Engineer: The target is a bacterial thioredoxin domain-containing protein, or possibly one domain of it: MASTKIPLTLLDPDGGWVNAPVHVSELDGLPVLLHFWTMDCEDCAKQFEAVNQWVVDYGPKGLKVIGVDVTHNETELRDTNKVEGFAREHGLRYPIAMDDGSMAKAYGVDKHPAFLLFGTDGRLKNRIGGKDAVRRMRALLKDLPGQEPPALHGEVSREQEDQVAASNP
The starting design is an 85-residue minibinder: QKEKKDDKKDLKKAKKIEKKMRKELKKNKNKKRTRKLRRYLYYLEYFVALYESEVSKKKPDSEEYNDSRDILLSFIEFAEKFLKK

Predicted structure:
Amino acid sequence: MASTKIPLTLLDPDGGWVNAPVHVSELDGLPVLLHFWTMDCEDCAKQFEAVNQWVVDYGPKGLKVIGVDVTHNETELRDTNKVEGFAREHGLRYPIAMDDGSMAKAYGVDKHPAFLLFGTDGRLKNRIGGKDAVRRMRALLKDLPGQEPPALHGEVSREQEDQVAASNP
Amino acid sequence: QKEKKDDKKDLKKAKKIEKKMRKELKKNKNKKRTRKLRRYLYYLEYFVALYESEVSKKKPDSEEYNDSRDILLSFIEFAEKFLKK
Repeated sequence: MASTKIPLTLLDPDGGWVNAPVHVSELDGLPVLLHFWTMDCEDCAKQFEAVNQWVVDYGPKGLKVIGVDVTHNETELRDTNKVEGFAREHGLRYPIAMDDGSMAKAYGVDKHPAFLLFGTDGRLKNRIGGKDAVRRMRALLKDLPGQEPPALHGEVSREQEDQVAASNP
Repeated sequence: QKEKKDDKKDLKKAKKIEKKMRKELKKNKNKKRTRKLRRYLYYLEYFVALYESEVSKKKPDSEEYNDSRDILLSFIEFAEKFLKK
């Protein structure tokens, strides 16, 4: 849809970064998940456990997860210590962009929480929010190229051996 | 038609906001506000170009046209509030 024309290069947080900062060039060729939230949002906080698990499951396979704190109060954006404390409280170890609302508007994010998934071409593939957002986002992540669950050694070997044995009697 | 007339009105509004931001950028010496203005101008120019591209396709019922228009208008509203501060 038209959302696929929104580039990742609009990622330029007014308030800078919490945790390790990200240069957009570091994201070239990688799938990127942006998670938009505000610190006073209960529904947003309910999603952090799932997002933290996705960092574990898909991070080693190339997924980059970036939090976007969207606070309407410019004073809160300038208080990096508040956002750092919030990140520690919720176990958020990935980069967090501190937005003043302008980046959310540019990405077409009207309500929080929201997930924006960018493909390896740096284009927006999906914008997901509302009810069941975690379940829907999880399903999309399973379908990403190169996103395979760890294989059990015995099961994979038996299936491969059966195929090889059939072709080489 | 009304949609074609709205396209010209939307683009004129975006250009007016762009001019206001550029004027403030030239006179404003606050580096935090100047940084915001430069970033907002970058966003505005990008979405104006995207909207113009969708308008030129003459498909006013498409999702692509509607999305590009909605984002541009939402950002103009944000920029207007910012300029009043």
How does it sit?

Analyst: Every structure and outcome here is computed by structure prediction, and no binding has been measured. The binder's second helix sets K36 and R39 against the target's acidic D14 and D100, while its Y43, Y46 and F47 gather around target L10. The third helix runs from the target's N-terminus to the region around target K105.

Engineer: What does the first trial, Y40F, do?

Analyst: Predicted binding is much weaker. Binder Y40, on the second helix, hydrogen-bonds to target D100 and rests against S102. Phenylalanine keeps the S102 contact but lacks the hydroxyl, which suggests that a polar group matters beside this aspartate.

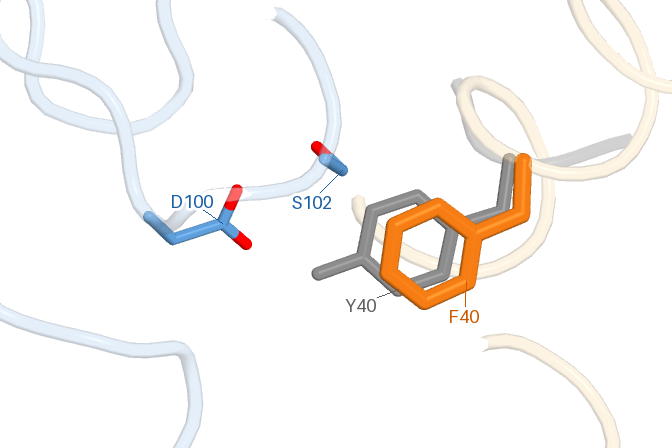
Y40F beside target D100 and S102, with the old side chain gray, the new one orange and target residues blue. In every panel, a dashed line is a polar contact in that particular model; a bond that most other predictions lack is treated as absent in the text.

Engineer: And Y46T, further along that helix?

Analyst: The calculation favors it, so it enters the parent sequence. Threonine gives up tyrosine's hydrogen bond to the target's K5 backbone but still lies against P7 and L10. Binder D67 gains a hydrogen bond to the target's T4 backbone, while binder E54 loses its salt bridge with target K5. The smaller side chain may let the helices settle differently.

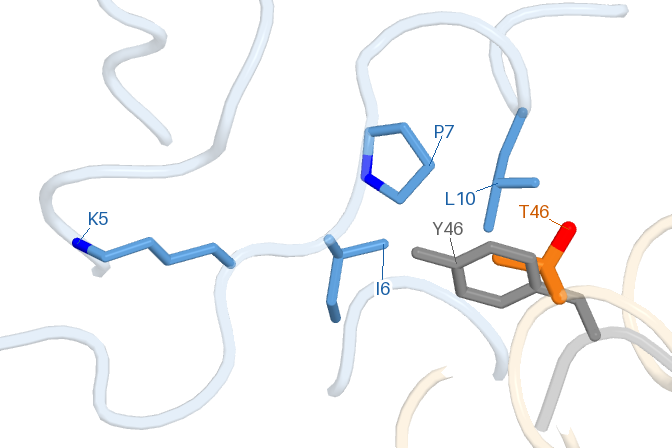
Y46T with target K5, I6, P7 and L10.

Engineer: What about R35A+Y42R+E52Q, all on the second helix?

Analyst: Predicted binding is about the same, and the parent sequence stays. Alanine drops binder R35's salt bridge with target D12 and its hydrogen bond to the P13 backbone. Binder R42 leaves tyrosine's contacts with target T9 and L10 and pairs with D12 instead, possibly compensating. Binder position 52 makes no lasting contact either way.

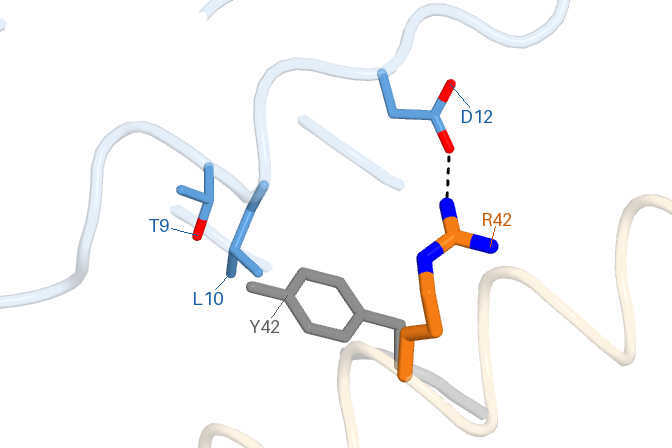
Y42R with target T9, L10 and D12.

Engineer: How does F75L fare, on the third helix?

Analyst: It is predicted to bind better and is carried forward. Phenylalanine only grazes target K105, whereas leucine sits against A106. Binder Y43 and L50 also regain contact with target M103 and K5, respectively. A compact, branched hydrophobe seems to fit here better than a ring.

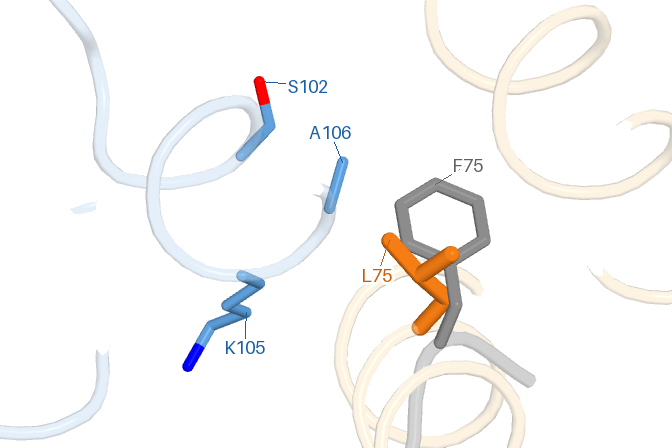
F75L with target S102, K105 and A106.

Engineer: What happens with Y40R?

Analyst: The calculation strongly disfavors it. Arginine replaces the hydrogen bond to target D100 with a salt bridge and still touches S102, so the local chemistry looks reasonable. However, binder R35 loses its hold on target D12, P13 and D14. That may contribute, but the contacts do not clearly explain so large a drop.

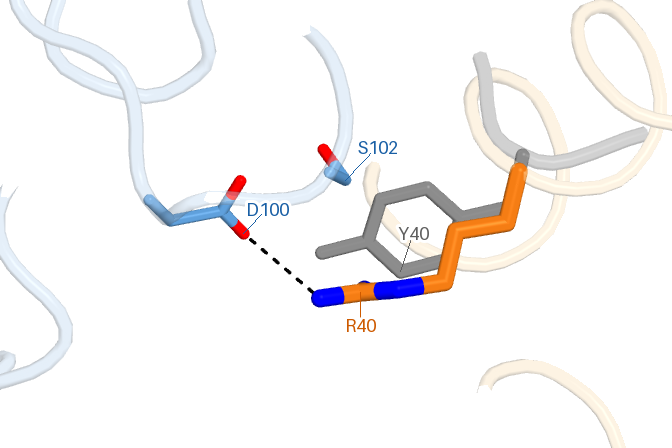
Y40R with target D100 and S102.

Engineer: And I71L, on the third helix?

Analyst: This variant is predicted to bind far worse. Binder I71 nestles against target A106 and G108, but leucine only brushes I6 and K105, and binder D67 loses a salt bridge with target R127. Since the two side chains are isomers, shape is the likely cause: isoleucine branches closer to the backbone.

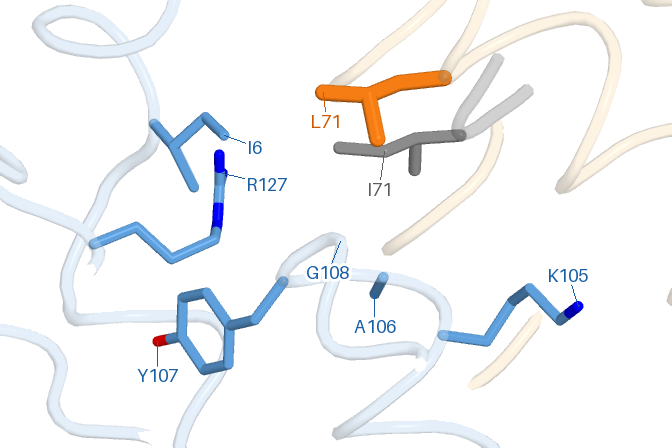
I71L with target I6, K105, A106, Y107, G108 and R127.

Engineer: What does K32R+Y40R+F78M give?

Analyst: There is no appreciable change in predicted binding, so none is kept. Binder R32, on the second helix, skims target E74, L77 and R78, where lysine had no steady partner. Binder R40 again pairs with target D100, and M78, on the third helix, keeps phenylalanine's contacts with target S102 and K105. Binder R35 loses the same contacts as with Y40R alone, so that loss cannot by itself explain the earlier drop. The added substitutions apparently offset Y40R, though how is unclear.

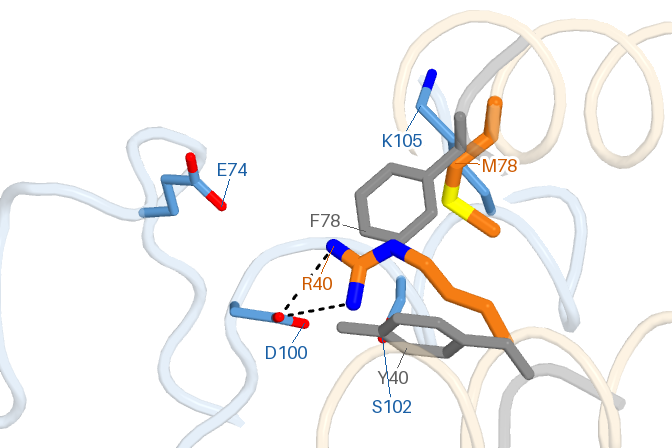
F78M and Y40R with target E74, D100, S102 and K105.

Engineer: What about F78M alone?

Analyst: The calculation is indifferent, and F78 stays. Methionine covers target S102 and K105 as the ring does, so a flexible hydrophobe appears sufficient. Binder Y40 loses its hydrogen bond to target D100 here without penalty, so that bond alone may not account for the Y40F result.

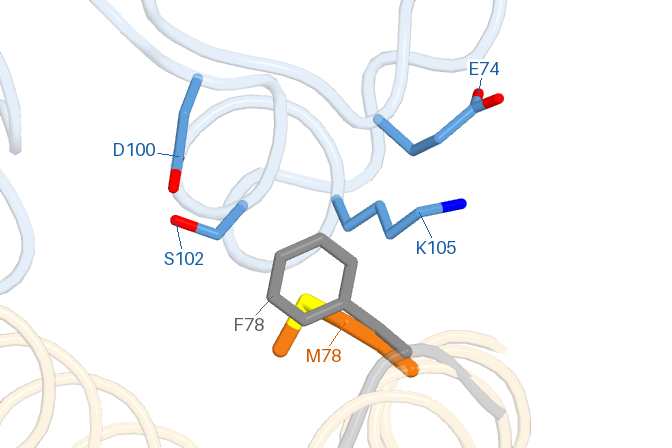
F78M with target E74, D100, S102 and K105.

Engineer: How about K32R+Y42K+F47H, on the second helix?

Analyst: Predicted binding is stronger, and all three join the parent sequence. Binder R32 forms a salt bridge with target D14, though it lies near the like-charged R78. Binder K42 keeps tyrosine's contact with target L10 and hydrogen-bonds to the T9 backbone. Binder H47 leaves target L10 but stays against I6 and A106, adding a hydrogen bond to the A106 backbone that phenylalanine's ring cannot make. Meanwhile binder R35 lets go of target D12, P13 and D14. The gain cannot be assigned to any one substitution.

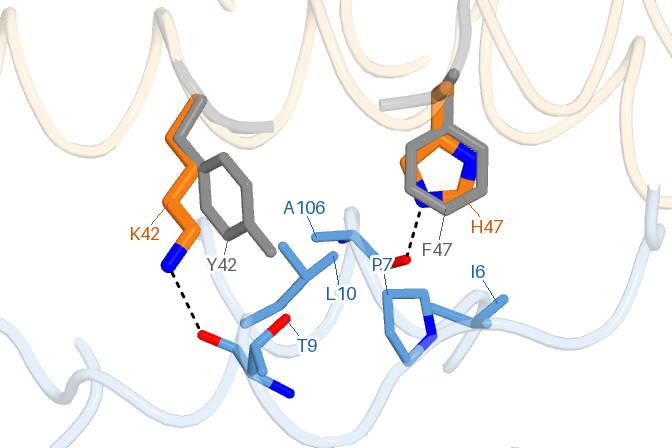
F47H and Y42K with target I6, P7, T9, L10 and A106.

Engineer: What does D70K do on the third helix?

Analyst: It leaves predicted binding essentially unchanged and is not kept. The aspartate has no steady partner, while lysine reaches target D110 for a salt bridge. Such a pair may earn little if it is exposed, since water competes for both charges.

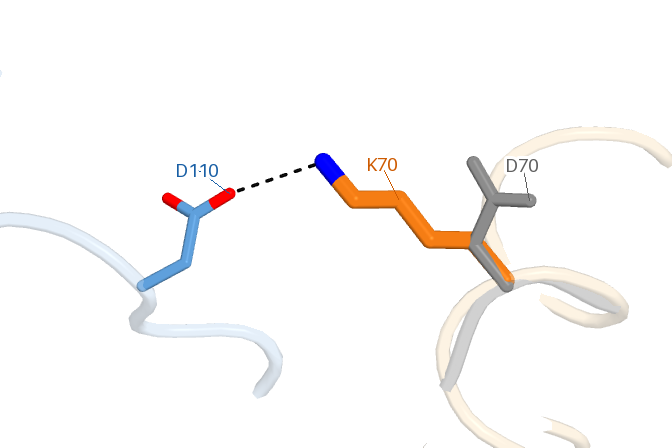
D70K with target D110.

Engineer: And F78M in this parent sequence?

Analyst: Again it is neither favored nor disfavored by the calculation, and it is set aside. Methionine keeps target S102 and K105 but loses the ring's contact with E74, which seems dispensable.

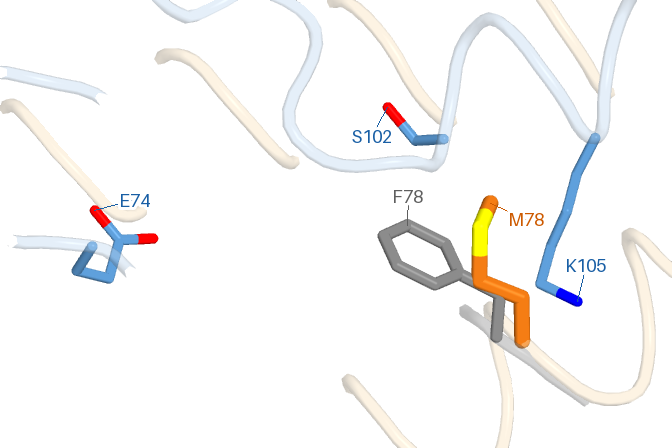
F78M with target E74, S102 and K105.

Engineer: What comes of E45N+S68A+L75V?

Analyst: The variant is predicted to bind about as well as the parent sequence, which stands. Binder position 45, on the second helix, has no lasting target contact before or after. On the third helix, A68 gains a backbone hydrogen bond to target T4, while V75 only grazes the target's K105 and A106, which leucine sits against. A gain and a loss may cancel, but this trial cannot separate them.

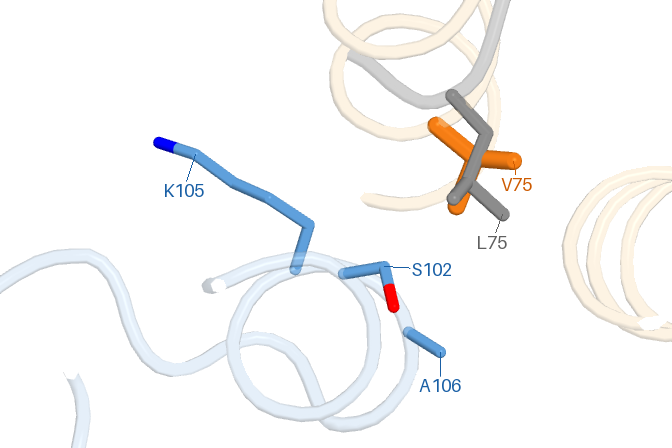
L75V with target S102, K105 and A106.

Engineer: And D61E, in the loop before the third helix?

Analyst: Predicted binding holds level, so D61 stays. Neither acid engages the target. Binder K85 loses its salt bridge with target E74 at no evident cost.

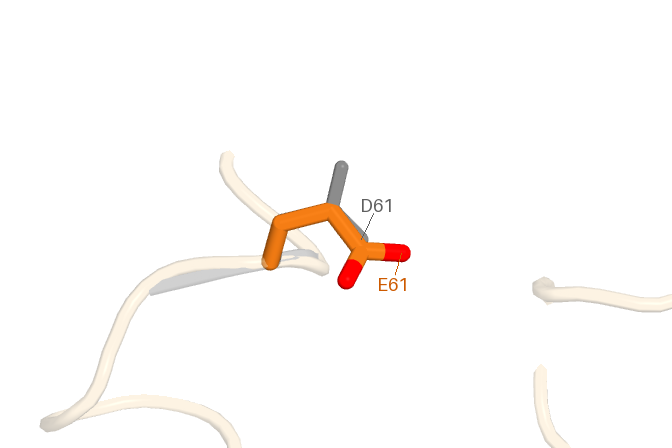
D61E, with no target residue close enough to be drawn.

Engineer: What about L75A?

Analyst: Predicted binding is far weaker, and it is dropped. Leucine lies against target K105 and A106, but the alanine variant yields no reliable placement, so its contacts cannot be read. A methyl group is probably too small to fill this space or support the binder's helices.

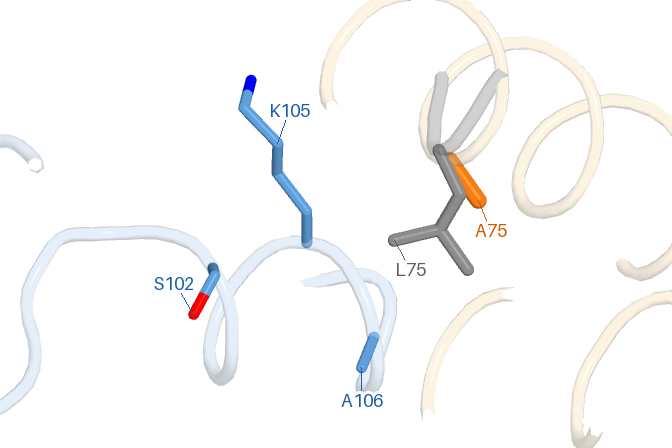
L75A laid onto the parent sequence's pose, with target S102, K105 and A106.

Engineer: How does K4E+S53K+F78M turn out?

Analyst: The calculation finds little difference, and the parent sequence remains. Binder positions 4 and 53, on the first and second helices, make no steady target contact in either form. Binder M78 again keeps target S102 and K105 and loses E74. Binder K36 and R39 shed some contacts with target D14 and D12, while R39 picks up D100, suggesting that these charges can exchange partners.

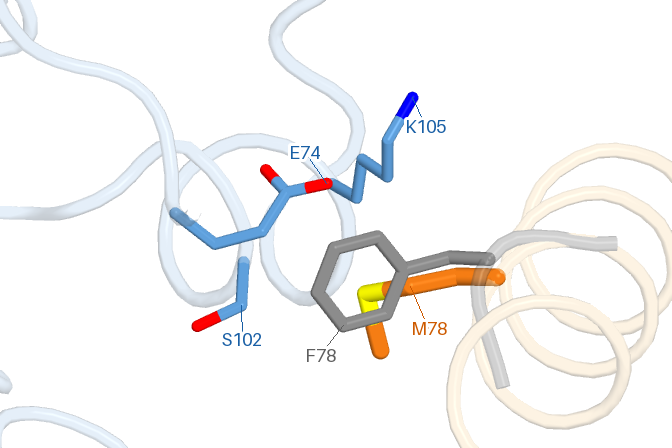
F78M with target E74, S102 and K105.

Engineer: Which design is best overall?

Analyst: The one carrying K32R+Y42K+Y46T+F47H+F75L. It is predicted to bind far better than the start, with a confidently modelled interface.
Its sequence is: QKEKKDDKKDLKKAKKIEKKMRKELKKNKNKRRTRKLRRYLKYLETHVALYESEVSKKKPDSEEYNDSRDILLSLIEFAEKFLKK

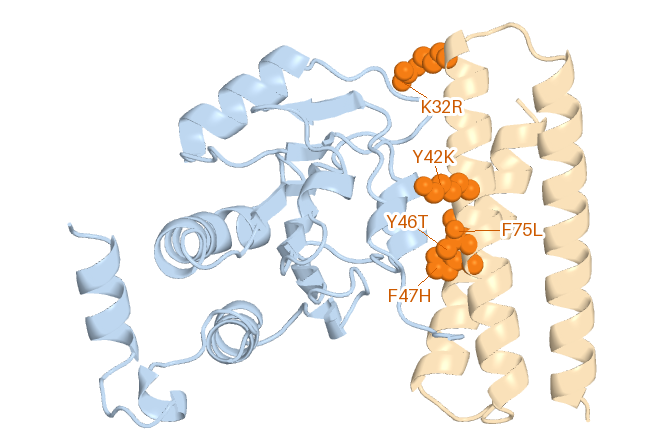
The final complex, with the target pale blue, the binder pale orange and side chains that differ from the start as orange spheres.

Engineer: So what does this target want from a binder?

Analyst: The predictions favor basic side chains at binder positions 32, 36 and 39, facing the target's D12, D14 and D100, with tyrosine at 40 beside D100 and S102. Binder Y43, a small T46 and L50 cover the target's surface around I6, P7 and L10. Binder K42 and H47, favored together with R32, combine packing with hydrogen bonds to the target's backbone.

Around target A106, the predictions favor closely fitting aliphatic side chains: isoleucine at binder position 71 and leucine at 75. Position 78 accepts phenylalanine or methionine. They argue against leucine at 71, alanine or phenylalanine at 75, and lone substitutions of Y40 by phenylalanine or arginine. An extra salt bridge from position 70, or changes at positions that miss the target, bring no predicted gain in these trials.